Minibinder variants against a Flammeovirga anti-sigma factor antagonist

The site on this anti-sigma factor antagonist from Flammeovirga posed a mixed chemical problem: its helices presented hydrophobic side chains among serines, charged residues and exposed backbone groups. Covering such a surface means displacing water from greasy and polar atoms alike. All structures and binding outcomes here were computed, and none was measured.

Target sequence: MEYKIENIDNVTVINVTGFLDANTSSILDEKIHILITKEGHTKVILNLKDVTYMSSSRLRIFLSASKEMQNVDGKFVVCNANDTIKDIVKMSGFDMIVELKDTLEDSLEIVK

Starting binder sequence: SKEEEMKAVVRKMLAKNKRSVEMLKTLVRRSKEAGDKKAFAKYTRLLKAFKEIVVYLKEYLAQ

Structure prediction before any mutation:
């Protein structure tokens, strides 16, 4: 798993590549925590365009990020999830705590 | 409070996921009885995933 961060119009975009499993997700979890709680980012998009696999236990990132963002009245959005990831998110009800959008552009519109 | 609001949502998620686990147990059994190896493999993977989600949501609510 790799990630790259870019800023677009005061929105922080985290572009993730590869496999989100137990070992790699703790690094991402810590980075999101720092962005929100230490660096004051209130608009964060997790872009899963290049994520090929995500274990269901990694959905904890969505809960932890959403909780931290709620505490600062910010917005956490997930986009470009493949069909398997979208199905699990919707069946598990994680879409009740994160905004799930098809594209990065859709996500940028709702966080502005 | 915001913490209580999040826990209320997580409780709804937990109930939903427990129902999904029971439904998936049935789908695993039916696909095995039908000899549908693709469906059996699919439902078995989903059952494992949803059991893990239930454990995680219970842990969240216990804090």
């Amino acid at each position: 798993m790799e990630y790259k961060i870019e800023n677009i119009d005061n929105v922080t975009v985290i572009n993730v590549t590869g496999f989100l499993d137990a070992n790699t997700s703790s690094i991402l979890d810590e980075k999101i925590h720092i962005l929100i709680t230490k660096e004051g980012h209130t608009k964060v998009i997790l872009n899963l365009k290049d994520v090929t696999y995500m274990s269901s236990s990694r959905l904890r990132i969505f809960l932890s990020a959403s909780k931290e963002m709620q505490n600062v009245d910010g917005k956490f959005v997930v986009c470009n999830a493949n069909d398997t990831i979208k199905d699990i998110v919707k069946m598990s009800g994680f879409d009740m705590i994160v905004e799930l959008k098809d594209t990065l552009e859709d996500s940028l519109e709702i966080v502005k | 409070s915001k913490e209580e609001e999040m826990k209320a949502v997580v409780r709804k998620m937990l109930a939903k996921n427990k129902r999904s686990v029971e439904m998936l147990k049935t789908l695993v059994r039916r696909s095995k009885e039908a000899g549908d190896k693709k469906a059996f493999a699919k439902y078995t993977r989903l059952l494992k995933a949803f059991k893990e989600i239930v454990v995680y949501l219970k842990e969240y609510l216990a804090q």

The binder engaged through two helices. On helix 1, Met13 lay against target Gly93, Phe94, Met96 and Ile97, and Asn17 hydrogen-bonded to the backbone of target Ser92. On helix 2, Phe50 covered target Met91 and Ser92, while Tyr56 met target Arg60, Leu63 and Phe94. Each candidate was made from the running best, initially this design, and all mutations were in the binder.

1. Asn17→Glu + Phe50→Tyr gave predicted binding far inferior to that of the running best. Both original residues had touched target Ser92, and the candidate could not be placed reliably. Burying a new charge or hydroxyl there may have been costly, but neither mutation was tested alone.

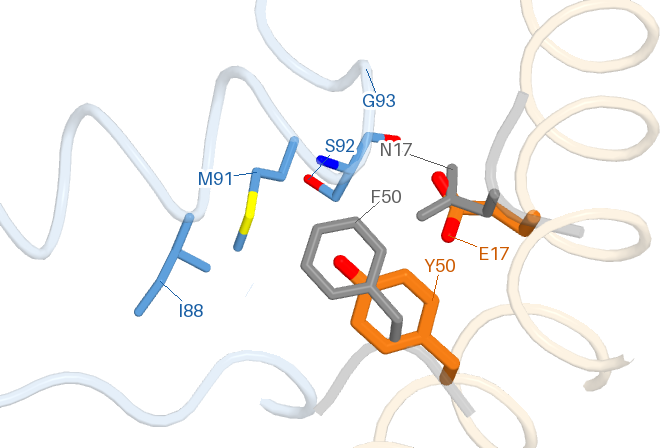
Asn17→Glu + Phe50→Tyr beside target Ile88, Met91, Ser92 and Gly93, with old side chains gray, new ones orange and target residues blue. Each close-up shows one of several predicted models, with close polar atoms joined by dashes; the discussion ignores those that don't recur across predictions.

2. Modelled affinity after Lys16→Tyr stood below that of the running best. On helix 1, the lysine had lain along target Met91, Ser92 and Gly93, whereas tyrosine met only target Met96. A rigid ring probably followed this stretch less well than a flexible chain.

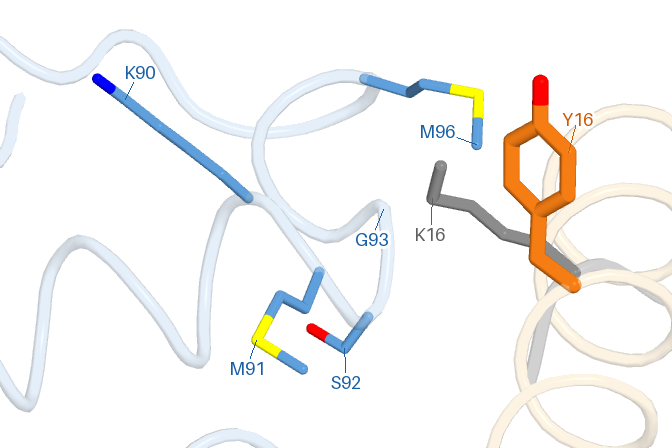
Lys16→Tyr with target Met91, Ser92, Gly93 and Met96.

3. Met13→Ile produced essentially unaltered predicted binding. Isoleucine kept the contacts with target Gly93, Phe94, Met96 and Ile97, suggesting that a branched hydrophobic residue could do the same job. Methionine stayed.

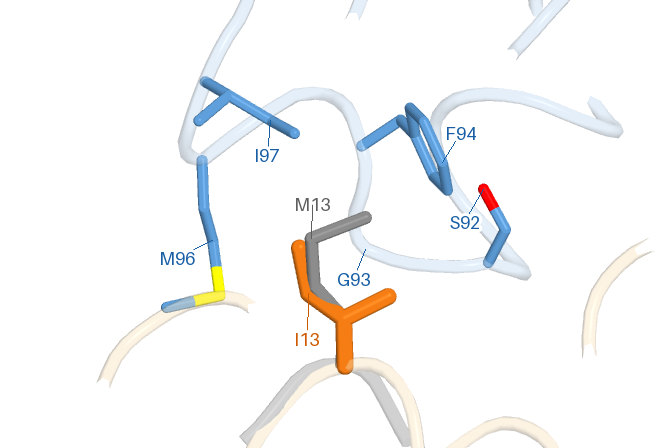
Met13→Ile with target Gly93, Phe94, Met96 and Ile97.

4. Under Glu52→Val, computed binding was about the same. This helix 2 position exchanged a hydrogen bond to target Ser56 for packing against target Ser57, apparently an even trade, and glutamate was retained.

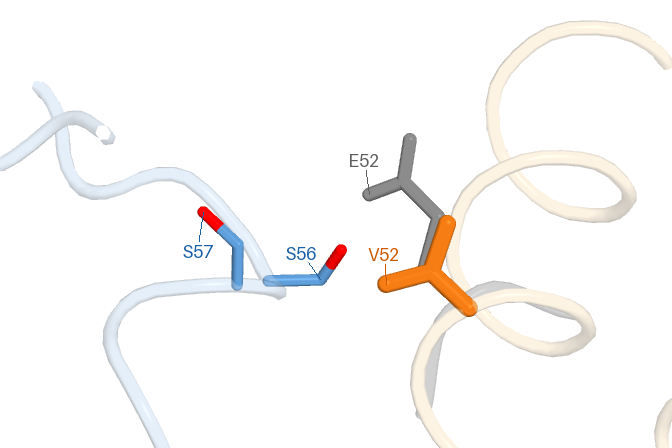
Glu52→Val beside target Ser56 and Ser57.

5. For Asn17→Ser, the prediction was better than for the running best. Serine gave up the hydrogen bond to target Ser92 in this model and only grazed the surface, but binder Lys16 and Ser20 gained hydrogen bonds to the backbones of target Lys90 and Met91, respectively. The smaller residue may have let helix 1 settle more favorably. Ser17 was carried forward.

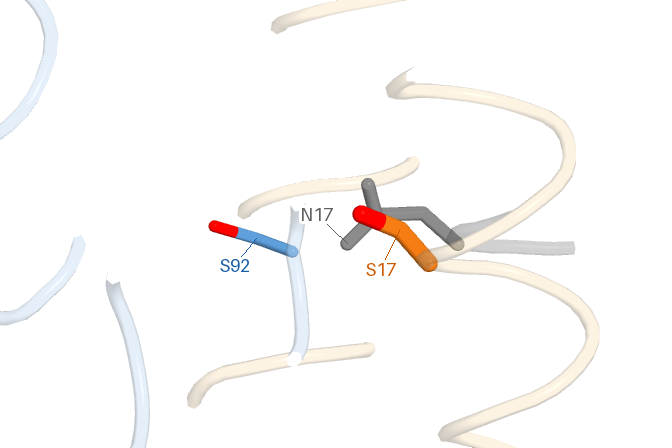
Asn17→Ser beside target Ser92.

6. Set against the running best, Met13→Leu + Ser20→Leu was inferior in predicted binding. Leu13 no longer reached target Ile97, and Leu20 replaced the hydrogen bond to target Met91 with packing. Binder Lys16 also lost its bond to target Lys90. Either mutation could have been responsible.

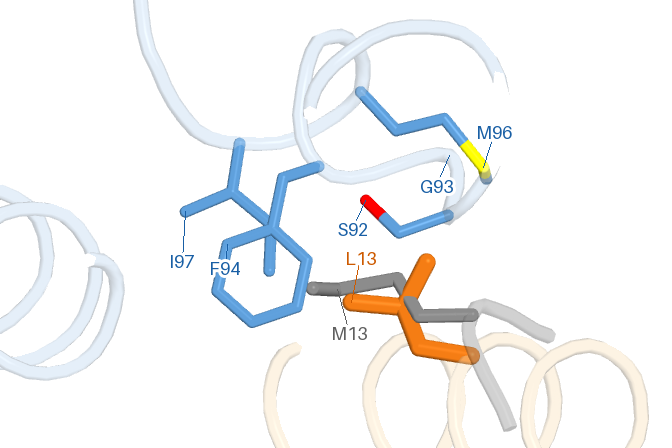
Met13→Leu with target Gly93, Phe94 and Ile97.

7. Expected affinity after Met13→Tyr fell far below that of the running best. Methionine had fitted against target Gly93, Phe94 and Ile97, while tyrosine yielded no trustworthy binding geometry. The ring was plausibly too bulky for that space.

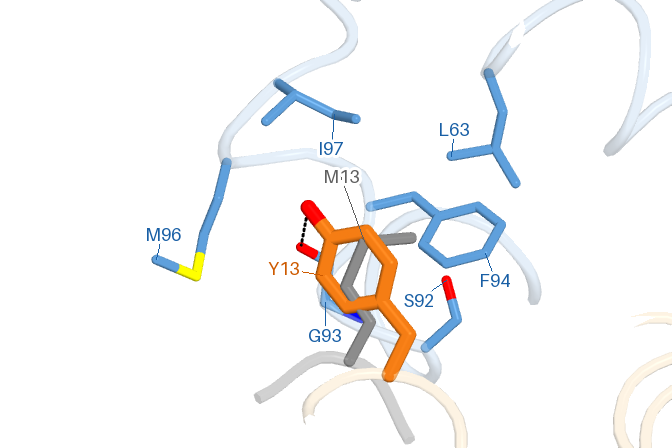
Met13→Tyr with target Leu63, Gly93, Phe94 and Ile97.

8. Ala49→Thr produced tighter predicted binding. On helix 2, alanine had scarcely reached target Ser56, and threonine now rested against it, presumably filling a small gap with a side chain suited to a polar neighbor. Thr49 joined Ser17 in the running best.

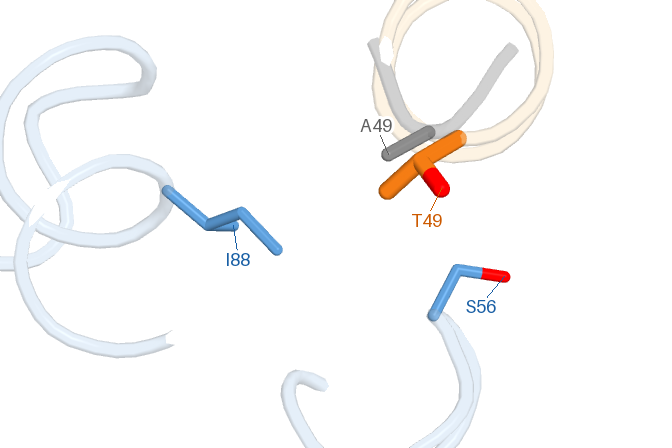
Ala49→Thr beside target Ser56 and Ile88.

9. Under Met13→Gln, modelled binding was far worse. Glutamine still touched target Gly93 and Phe94 but lost Ile97, and binder Leu57 parted from target Phe94. Since glutamine is close to methionine in size, the likely problem was a polar amide in hydrophobic surroundings.

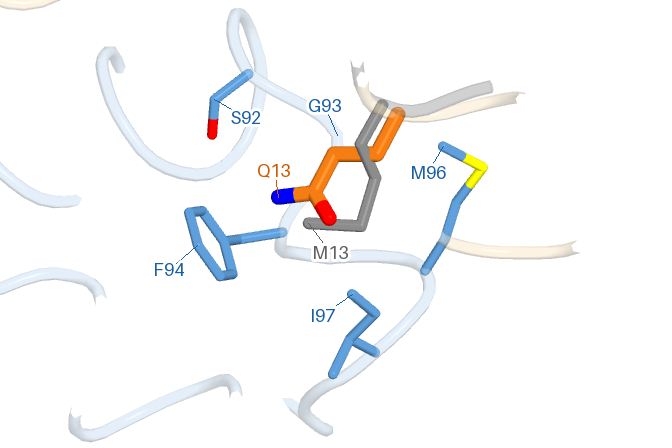
Met13→Gln with target Gly93, Phe94 and Ile97.

10. For Ser20→Thr + Ile53→Asn, the prediction was far worse than for the running best. Thr20 preserved the hydrogen bond to target Met91, though not the packing. On helix 2, Ile53 had sat against target Leu59 and Ser92, whereas asparagine merely brushed target Ser92 and Phe94. Lost hydrophobic contact at 53 seemed the likelier cause, although it was not isolated.

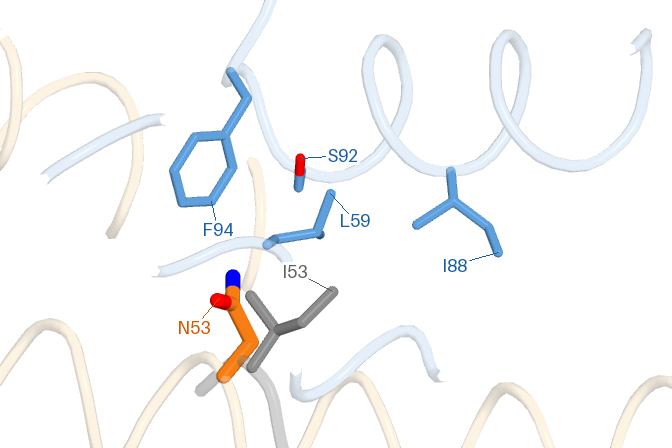
Ile53→Asn with target Leu59, Ile88, Ser92 and Phe94.

11. Met13→Ile, now alongside Ser17 and Thr49, was practically indistinguishable from the running best in predicted binding. Isoleucine held target Gly93, Phe94 and Ile97 as methionine had, and contacts lost by binder Lys16 and Ile53 carried no evident cost. It was not adopted.

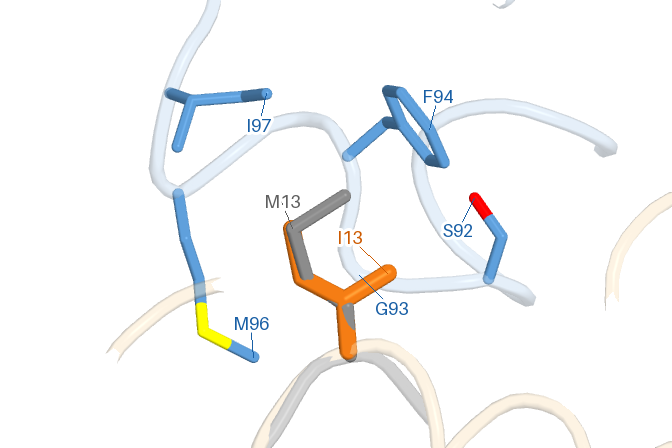
Met13→Ile beside target Ser92, Gly93, Phe94 and Ile97.

12. Computed affinity after Tyr60→Glu stood level with that of the running best. Near the end of helix 2, glutamate kept the contact with target Leu63 and added a salt bridge to target Lys67. Binder Met6 and Val10 lost target Leu63, however, perhaps offsetting that gain. Tyrosine remained.

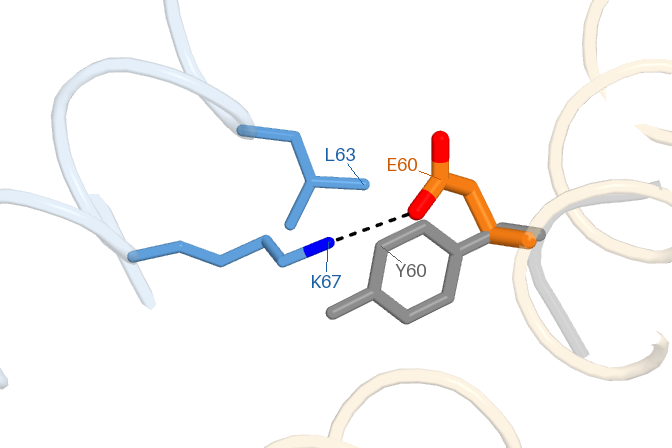
Tyr60→Glu with target Leu63 and Lys67.

13. Lys16→Met left predicted binding much as it was. Lysine's hydrogen bond to target Lys90 and contact with Met91 gave way to packing against target Ser92 and Gly93. The charge thus seemed dispensable when the chain stayed flexible, but lysine was kept.

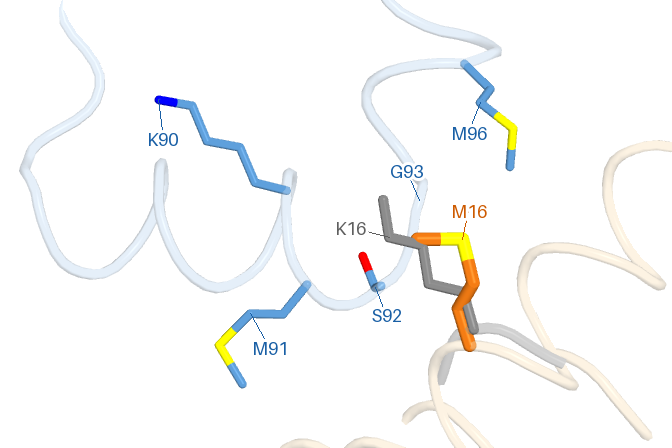
Lys16→Met with target Lys90, Met91, Ser92 and Gly93.

14. Under Met6→His, modelled binding was effectively unaffected. Early in helix 1, histidine met target Leu63 and Lys67 just as methionine had, suggesting that this position tolerated some polarity. The running best was unchanged.

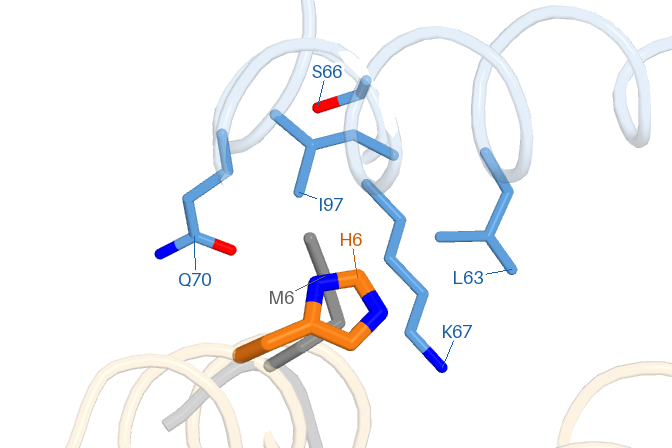
Met6→His with target Leu63, Ser66, Lys67 and Gln70.

15. With Phe50→Leu + Tyr56→Met, predicted binding came out better than that of the running best. Leu50 kept target Met91 and Ser92 while releasing Ile88. Met56 kept target Arg60 and exchanged target Leu63 for Leu59 and Phe94. Aliphatic chains may have fitted this surface better than the rings, but the credit belonged to the pair, and both were carried forward.

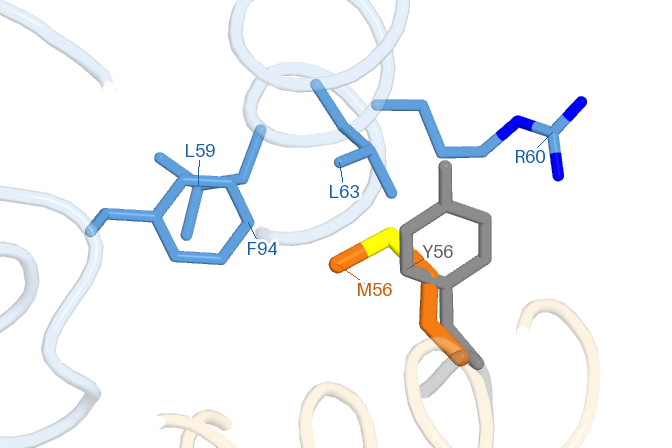
Tyr56→Met with target Leu59, Arg60, Leu63 and Phe94.

16. Compared with the running best, Arg45→Lys + Ile53→Arg was far inferior in expected binding. Position 45 made no persistent target contact with either residue. Arg53 added target Ser56 and Phe94 to isoleucine's partners, Leu59 and Ser92, but probably buried a charge in doing so. That reading agreed with the asparagine candidate, though both involved a second mutation.

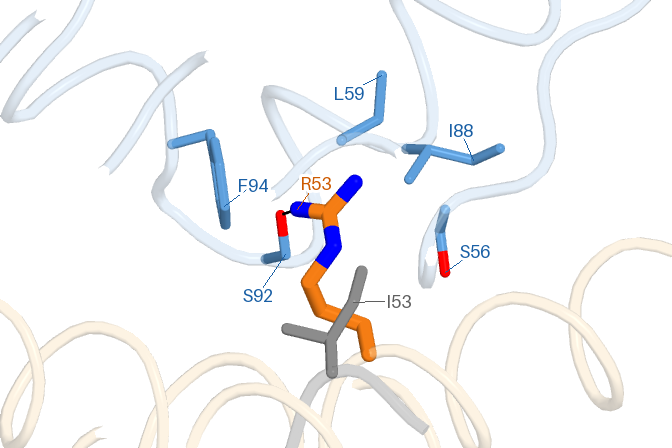
Ile53→Arg with target Ser56, Leu59, Ser92 and Phe94.

17. Predicted affinity after Met13→Ile, now with Leu50 and Met56 present, stood level with that of the running best. Isoleucine retained target Gly93, Phe94 and Ile97 and added Met96. Elsewhere, binder Lys16 gained contacts while Val9, Leu46 and Leu50 lost some. Methionine was retained.

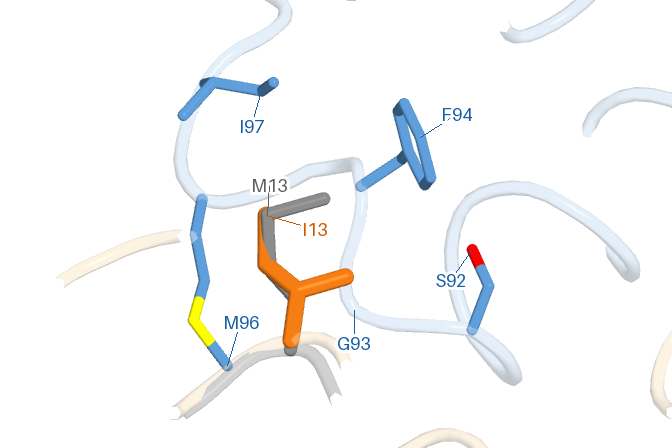
Met13→Ile against target Gly93, Phe94, Met96 and Ile97.

The best design overall was candidate 15, carrying Asn17→Ser + Ala49→Thr + Phe50→Leu + Tyr56→Met. It was predicted to bind far better than the start, and its interface was modelled with confidence.

Final binder sequence: SKEEEMKAVVRKMLAKSKRSVEMLKTLVRRSKEAGDKKAFAKYTRLLKTLKEIVVMLKEYLAQ

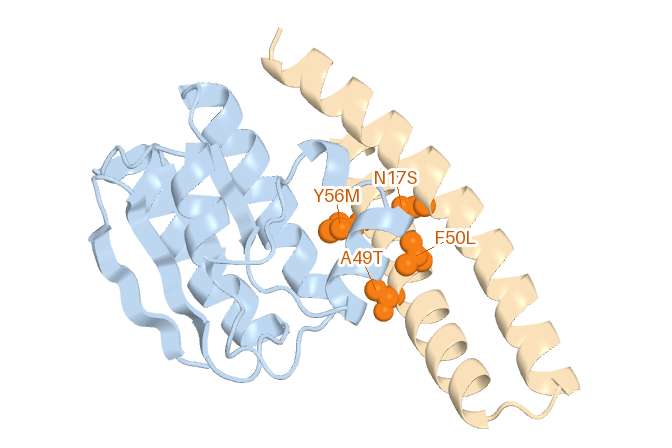
The final complex, with the target pale blue, the binder pale orange and side chains differing from the start as orange spheres.

On binder helix 1, the predictions favored methionine or isoleucine at 13, reaching target Phe94 and Ile97, and strongly disfavored tyrosine or glutamine there. They preferred serine to asparagine at 17. In the final model, binder Lys16, Ser17 and Ser20 hydrogen-bonded to the backbones of target Lys90, Ser92 and Met91, respectively. Position 16 accepted flexible lysine or methionine but fared worse with tyrosine.

On binder helix 2, the predictions favored threonine at 49 against target Ser56, isoleucine at 53 against target Leu59, and leucine at 50 paired with methionine at 56. Polar or charged residues at 53 looked best avoided, as did glutamate at 17 combined with tyrosine at 50, while positions 6, 52 and 60 tolerated the replacements tried. Overall, the models favored medium-sized aliphatic side chains over the target's hydrophobic patch and small hydroxyl-bearing ones beside its serines and exposed backbone.